The target is a thioesterase superfamily protein from Acidocella, and the sequence used here may be just one domain of it. The binding site is mostly helical, centered on a stretch near the C-terminus, with the loop that follows and a few residues from earlier in the chain. The binder is a nanobody, numbered sequentially along its chain rather than by an antibody scheme. Every structure and binding outcome described here is a computer prediction, with nothing measured at the bench.

Target sequence: MQLSDFPLKSHDKIRYSDVDRQGHVNNAVFVTYLETARTDLLEQIVPGFWDSAYGIVAARLELDYRAELFWPGIVETGTALASIGRTSMVIEQAMFQEGRLVAQAKTVLVLIDAKTHKPVPVPDDLRAKLMAFVRPSA

Starting nanobody: QVQLVESGGGLVQAGGSLRLSCVVSGSISSAYVIGWYRQAPGKQRELVAAINSGGRTYYVDSVKGRFTISKDNAKKTVYLQMNSLKPEDTADYFCNLYRFYGRITEVWGQGTQVTVSS

Co-folded model of the target and the binder:
């Protein structure tokens, strides 16, 4: 698994405060890097999304820690869609430092009405746009 | 410099069939989707069907089982096979390319008219 396997790529700067007493990035902080990648890329791939009638909430996260992440430096994140359901999307992400795989994640995101916060079906036009980033089945 | 050229529209009786073609000229990136949209007079343009670079398809409910989207990578052509046509399928049909290569690029074709008589 490599960063180049992902249609969407992003990075984040590792903060001094992200490191715990063991000398590597605290595992809880990985969630923040994953979220930054998802939210930044969603605006890039669907311009204006964050000003729309819709919102996104995370319903489930599965996170596998593969190696330690070190300060100083950057973390690079690959992001892809695995599937698009009626109201939900499954996001696959992998985090790398200097080519080394440090984490893998699956996140279930739910599309919501921004005012009521209730789940809504993915509109046809949005679904079509998101299909560009769905990985082929193995 | 990507261009989309639709063809295959025309007049057909209800229950009939048409095959639309969308020829893509220029370079296509690895992350894209090509969609067929339609617009009837006085209505908003709506998605009909879509196919991504990996061959996954999506159909709106009103055309499921009647329309088939497919692609021929060698010819850089996307097809919409429309069967069991109904008068409500009458519209201008447009091909759309939505792709990401550092940024989103969206390209529309000129359209091809489909008229279904009762």
């Amino acid at each position: 698994m490599q960063l180049s396997d992902f249609p969407l790529k992003s990075h984040d700067k590792i903060r001094y405060s992200d490191v715990d007493r063991q000398g590597h990035v605290n595992n809880a902080v990985f969630v923040t890097y994953l979220e930054t990648a998802r939210t930044d890329l969603l605006e890039q791939i669907v311009p204006g999304f964050w000003d729309s009638a819709y919102g996104i909430v995370a319903a489930r996260l599965e996170l596998d820690y593969r190696a330690e992440l070190f300060w100083p430096g950057i973390v690079e994140t690959g992001t892809a869609l695995a599937s698009i359901g009626r109201t939900s999307m499954v996001i696959e992400q992998a985090m790398f430092q200097e080519g080394r795989l440090v984490a893998q994640a699956k996140t279930v995101l739910v599309l919501i009405d921004a005012k009521t916060h209730k789940p809504v079906p993915v509109p046809d036009d949005l679904r079509a746009k998101l299909m560009a980033f769905v990985r082929p089945s193995a | 410099q990507v261009q989309l050229v639709e063809s295959g529209g025309g007049l057909v009786q209800a229950g009939g069939s048409l095959r639309l073609s969308c020829v893509v000229s220029g370079s296509i990136s690895s992350a894209y989707v090509i969609g067929w949209y339609r617009q009837a007079p006085g209505k908003q343009r709506e998605l009909v069907a879509a196919i991504n670079s990996g061959g996954r398809t999506y159909y709106v409910d009103s055309v499921k089982g009647r329309f088939t989207i497919s692609k021929d990578n060698a010819k850089k052509t996307v097809y919409l096979q429309m069967n069991s046509l109904k008068p409500e399928d009458t519209a201008d049909y447009f091909c759309n390319l939505y792709r990401f290569y550092g940024r989103i690029t969206e390209v529309w074709g000129q359209g091809t008219q489909v008229t279904v008589s009762s």

Each design mutates the nanobody and is compared with the working design, the best one so far, which at first is the starting sequence.

Let's talk about Tyr58→Leu and Phe100→Gln. Tyr58, in CDR2, hydrogen-bonds to the target's Asp124 and lies against Arg127 and Met131. Phe100, in CDR3, rests on the target's Leu8, Ile45 and Phe133. The pair leaves predicted binding about the same, and neither mutation is kept. Leu58 loses the hydrogen bond but covers Arg127, Ala128 and Met131, while Gln100 only grazes the target. The binder's Tyr98 now reaches Ala132 and Phe133, which may make up for the missing ring.

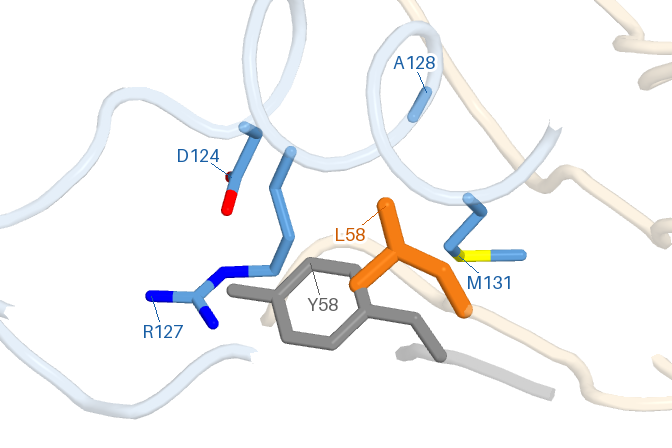
Tyr58→Leu beside the target's Asp124, Arg127, Ala128 and Met131, with the old side chain gray, the new one orange and target residues blue. In every panel, a dashed line is a polar contact in that particular model; the text counts only contacts that most of the models share.

Next come Asn52→Tyr and Tyr98→Asn. Asn52, in CDR2, touches the target's Met131 and hydrogen-bonds to its backbone. Tyr98, in CDR3, bonds to the backbone of Ile45 and leans on Lys129. As a result of these mutations, much predicted affinity is lost, and both are dropped. The modelled complex is too uncertain to read new contacts from. A ring may not fit at 52, or asparagine may be too short and polar at 98; this design cannot separate the two.

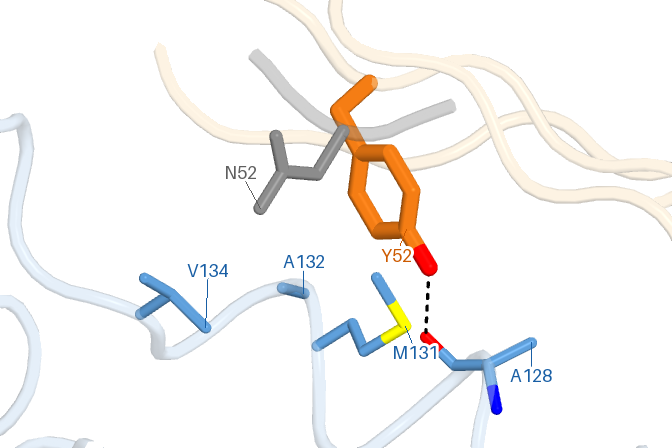
Asn52→Tyr near the target's Ala128, Met131, Ala132 and Val134.

Ala31→Ile changes a CDR1 residue whose only contact is the target's Phe133. With it installed, the nanobody is predicted to be a superior binder, and this becomes the working design. Ile31 spans Pro7, Ala132 and Phe133. All three are nonpolar, so the larger hydrocarbon side chain probably buries surface that alanine leaves exposed.

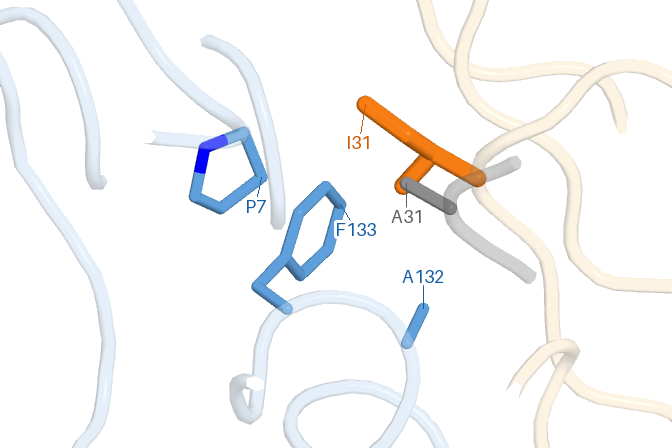
Ala31→Ile with the target's Pro7, Ala132 and Phe133.

The next design combines Arg56→Ile and Tyr98→Ile. Arg56, in CDR2, touches the target's Val134 and hydrogen-bonds to the backbone of Arg135, while Tyr98 still meets Ile45 and Lys129. With these mutations, the modelled binder holds the target more firmly, and both are carried forward. Ile56 sits on Val134 and Pro136, and Ile98 on Ala128 and Lys129. Both old hydrogen bonds disappear, as do those from the binder's Tyr37 to Asp125 and Tyr58 to Asp124, though the backbone of framework Leu47 gains one to Asp124. Exposed hydrogen bonds compete with water, so better nonpolar packing plausibly outweighs them. Neither mutation can claim the gain alone.

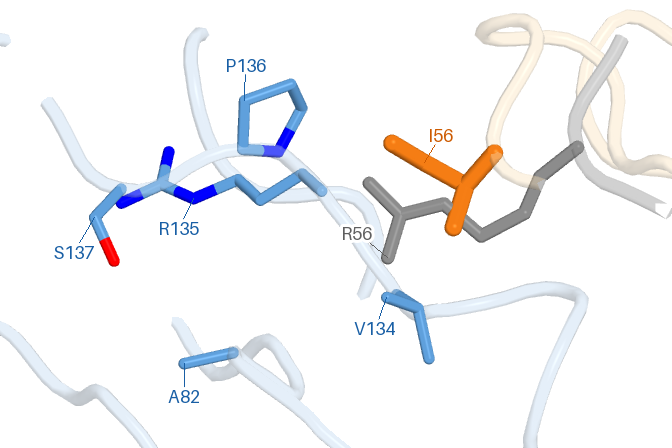
Arg56→Ile among the target's Ala82, Val134, Arg135, Pro136 and Ser137.

Let's talk about Val33→Asn and Phe100→Tyr. Val33, in CDR1, lies against the target's Met131 and Ala132, and Phe100 now rests on Leu8 and Phe133. Together the mutations help predicted binding, so both enter the working design. Each keeps those contacts and adds a hydrogen bond, Asn33 to the backbone of Ala128 and Tyr100 to Gln44. The likely lesson is that a polar group pays when it finds a partner without sacrificing packing, though either mutation could account for most of the gain.

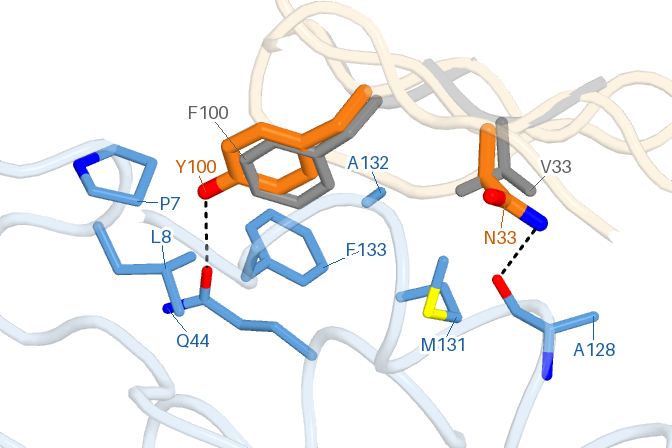
Phe100→Tyr and Val33→Asn with the target's Pro7, Leu8, Gln44, Ala128, Met131, Ala132 and Phe133.

Asn52→Trp replaces a side chain that by now hydrogen-bonds to the target's backbone at both Met131 and Val134. As a result, predicted affinity falls steeply, and Asn52 stays. No reliable docked arrangement emerges. Tryptophan cannot reproduce the amide's pair of bonds and is probably too bulky so close to the target's main chain, which may also be true of the earlier tyrosine.

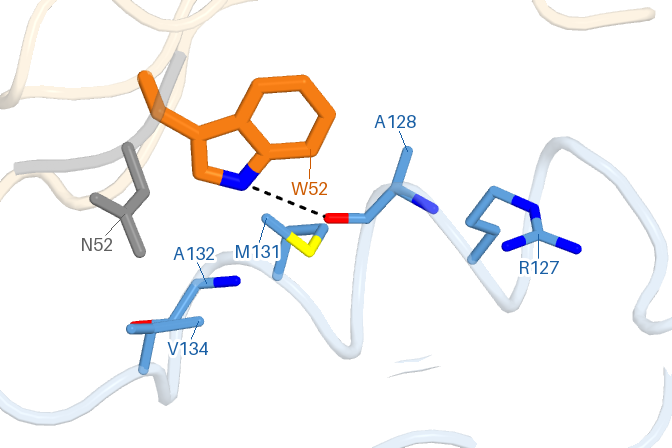
Asn52→Trp near the target's Arg127, Ala128, Met131, Ala132 and Val134.

Asn52→Thr changes the same doubly bonded residue, together with Tyr58→Trp at a ring lying on the target's Arg127 and Met131. With these installed, the nanobody is expected to be an inferior binder, and the working design stands. Trp58 keeps the same partners, but Thr52 touches Met131 without either backbone bond, and the binder's Tyr100 loses its bond to Gln44. The missing bonds are the likelier cause, suggesting that small size is not enough at 52, although Trp58 may contribute.

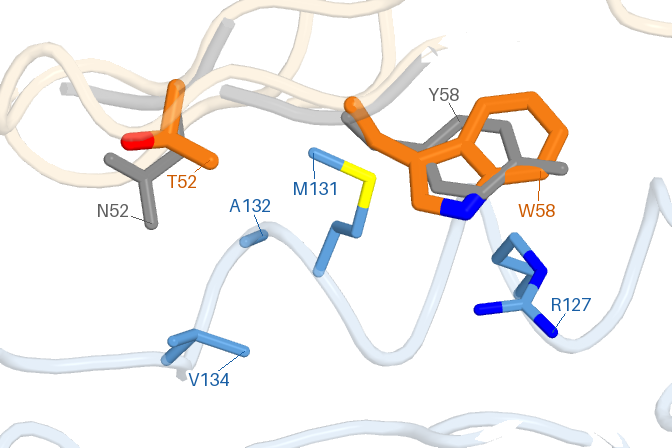
Tyr58→Trp and Asn52→Thr with the target's Arg127, Met131, Ala132 and Val134.

Now take Ile31→Arg and Gly102→Lys. Ile31 covers the target's Pro7, Ala132 and Phe133, while Gly102, in CDR3, just brushes Gln44. With this pair, the modelled binder holds the target far less firmly, and both are discarded. Arg31 reaches the same three residues and Lys102 finds no lasting partner, so the contacts alone do not explain the drop. A charge may be costly on that nonpolar patch, or CDR3 may need glycine's flexibility.

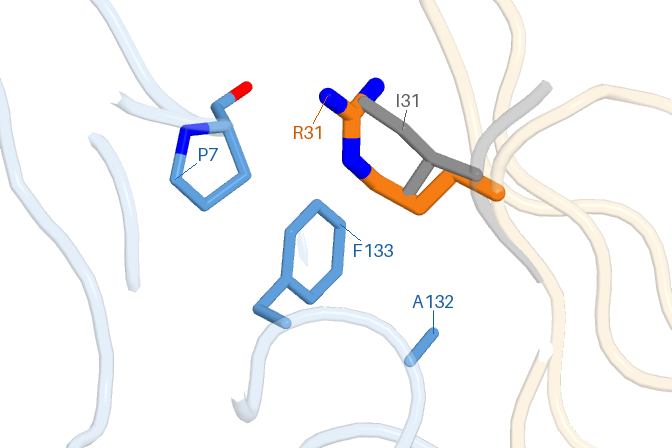
Ile31→Arg with the target's Pro7, Ala132 and Phe133.

Let's talk about Thr57→Lys and Ile98→Ala. Thr57, in CDR2, hardly reaches the target's Met131, and Ile98 presses against Lys129. The pair badly hurts predicted binding and is not kept. Lys57 stays just as peripheral, while Ala98 only skims Ala128 and Ala132. The binder's Glu106 gains a salt bridge with Lys129, but that does not rescue the design. A gap left by shrinking residue 98 is the most plausible cause, though the added lysine cannot be ruled out.

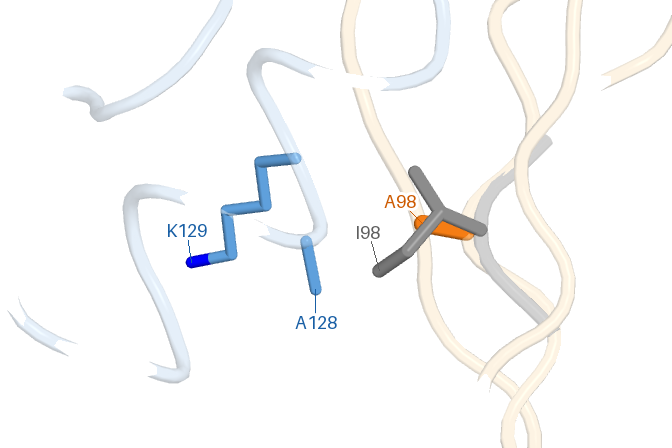
Ile98→Ala beside the target's Ala128 and Lys129.

Another design pairs Gly54→Asp with Ile104→Leu. Gly54, in CDR2, has no consistent contact, and Ile104, in CDR3, sits on the target's Ile45 and Phe133. As a result of these mutations, predicted affinity is neither clearly gained nor lost, so the working design is unchanged. Asp54 touches Pro136, Leu104 adds Lys129 to the old contacts, and the backbone of the binder's Gly102 bonds to Gln44. More contacts need not mean a better interface: leucine probably does much the same job as isoleucine, and aspartate gains little from a proline.

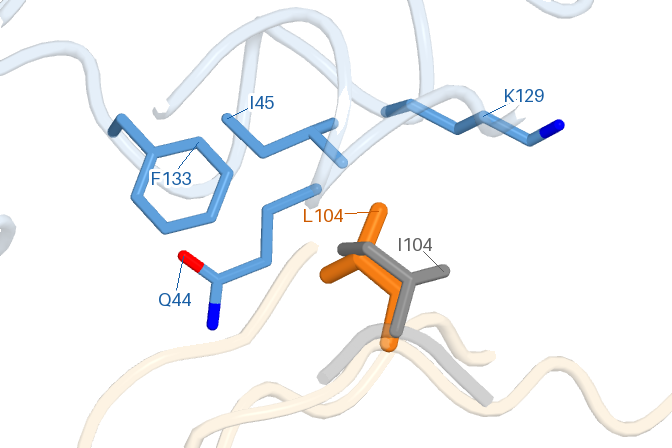
Ile104→Leu with the target's Gln44, Ile45, Lys129 and Phe133.

Ile56→Pro alters the residue resting on the target's Val134 and Pro136. With it installed, the nanobody is predicted to be a much inferior binder, so Ile56 remains. Pro56 leaves both partners and only grazes Met131. Over in CDR1, Ile31 also loses Ala132 and Phe133. Proline restricts the backbone and lacks an amide hydrogen, so it may reshape CDR2 and shift the whole binder.

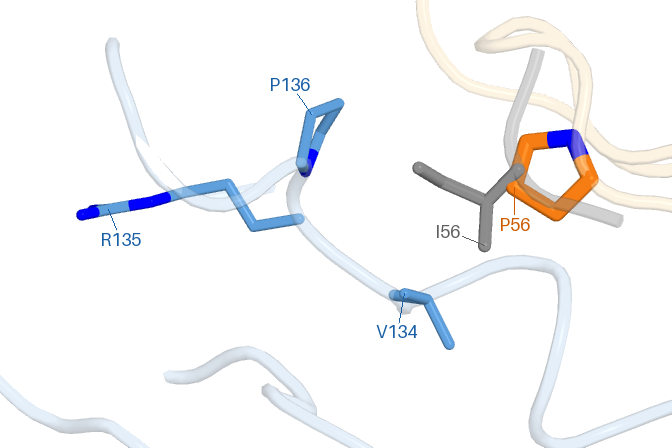
Ile56→Pro near the target's Val134, Arg135 and Pro136.

Tyr100→Phe and Ile104→Lys both fall in CDR3. Tyr100 lies on the target's Leu8 and Phe133 and bonds to Gln44, while Ile104 meets Ile45 and Phe133. With these mutations, the binder is computed to hold the target much less firmly, and neither is retained. Phe100 loses the hydrogen bond and settles on Ile45, Ala132 and Phe133. Lys104 gives up the nonpolar packing and brings a positive charge close to Lys129. Since earlier working designs tolerate Phe100, the lysine is the stronger suspect.

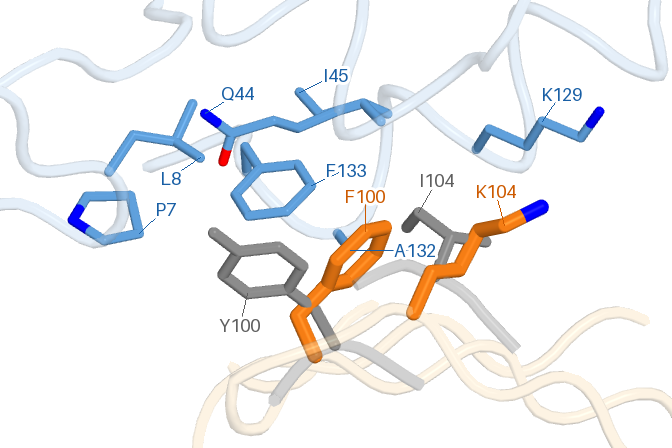
Tyr100→Phe and Ile104→Lys among the target's Pro7, Leu8, Gln44, Ile45, Lys129, Ala132 and Phe133.

Let's talk about Ile31→Thr with Ile104→Leu. Both isoleucines touch the target's Phe133, with Ile31 also on Pro7 and Ala132, and Ile104 on Ile45. The pair makes little difference to predicted binding and is set aside. Thr31 loses Pro7 but keeps the other two partners, and Leu104 again adds Lys129, with Gly102 bonding to Gln44. Threonine is branched like isoleucine and may preserve the packing that matters, unless Leu104 is masking a small loss.

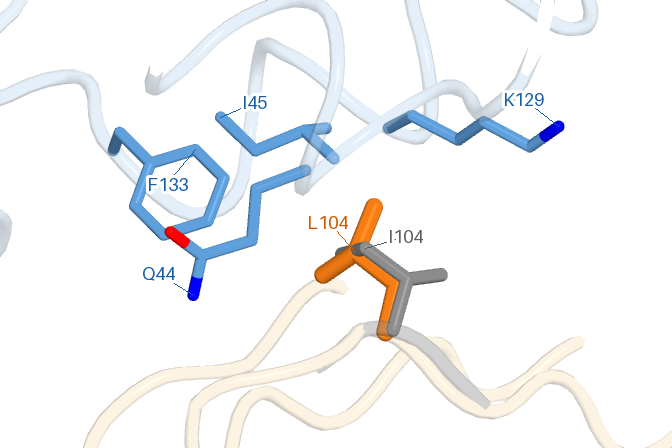
Ile104→Leu beside the target's Gln44, Ile45, Lys129 and Phe133.

Ala50→Val changes a CDR2 residue that scarcely touches the target's Met131. As a result, predicted affinity is lost, and Ala50 stays. Val50 does make contact with Met131, but the binder's Asn33 loses it, and Leu47 loses both its bond to Asp124 and its contact with Arg127. The extra bulk seems to act as a wedge, making one contact at its neighbors' expense.

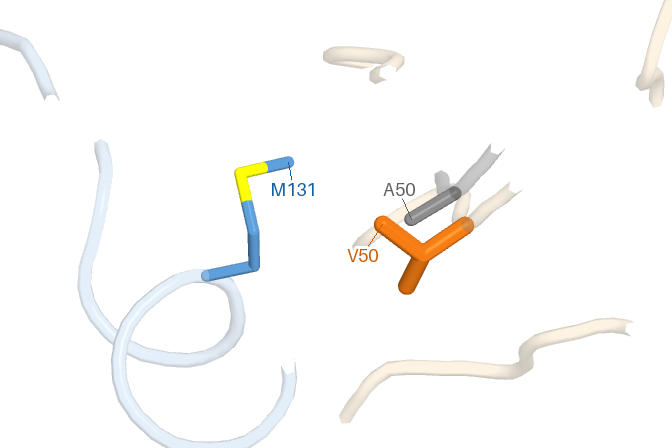
Ala50→Val beside the target's Met131.

Glu106→Asp shortens a CDR3 side chain that only brushes the target's Lys129. With it installed, the nanobody is expected to be a far inferior binder, and the mutation is rejected. Asp106 has no stable contact, and the binder's Leu47 loses Arg127. These small changes do not explain so large a drop. Glutamate's longer reach toward the lysine may matter, or it may support the loop's shape.

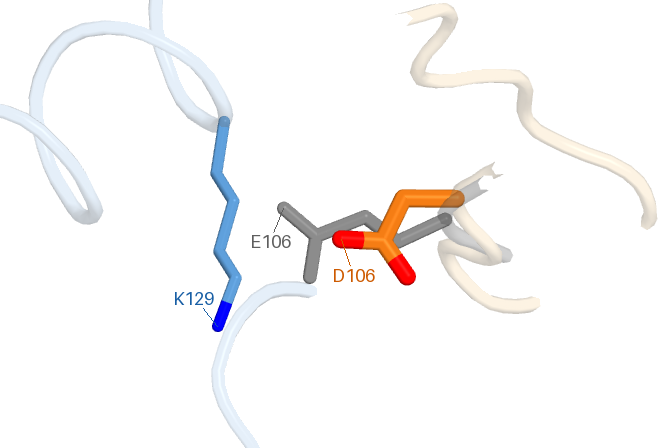
Glu106→Asp near the target's Lys129.

The best design overall is therefore the fifth, carrying Ala31→Ile, Val33→Asn, Arg56→Ile, Tyr98→Ile and Phe100→Tyr. It is predicted to bind far better than the starting nanobody, and its interface is modelled with confidence.

Final nanobody: QVQLVESGGGLVQAGGSLRLSCVVSGSISSIYNIGWYRQAPGKQRELVAAINSGGITYYVDSVKGRFTISKDNAKKTVYLQMNSLKPEDTADYFCNLIRYYGRITEVWGQGTQVTVSS

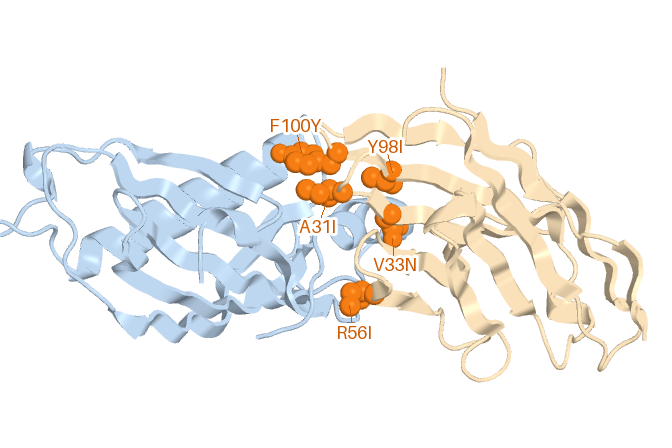
The whole final complex, with the target pale blue, the binder pale orange and the side chains that differ from the start as orange spheres.

Against this target, the predictions favor nonpolar cover around its Phe133 and Met131, secured by a few well-placed hydrogen bonds. On the binder, that means a branched, uncharged side chain at 31, isoleucine or leucine at 104, and isoleucines at 56 and 98, facing the target's Val134 and Pro136 and its Lys129 respectively. Asn33 and Asn52 bond to the target's backbone, and Tyr100 combines a ring on Leu8 and Phe133 with a bond to Gln44. Leu47 and Tyr58 cover the Asp124 and Arg127 end of the site.

The predictions argue against replacing Asn52, enlarging Ala50, putting proline at 56 or shortening Glu106. With less certainty, because these mutations come in pairs, they also disfavor a small side chain at 98 and a positive charge at 31, 102 or 104.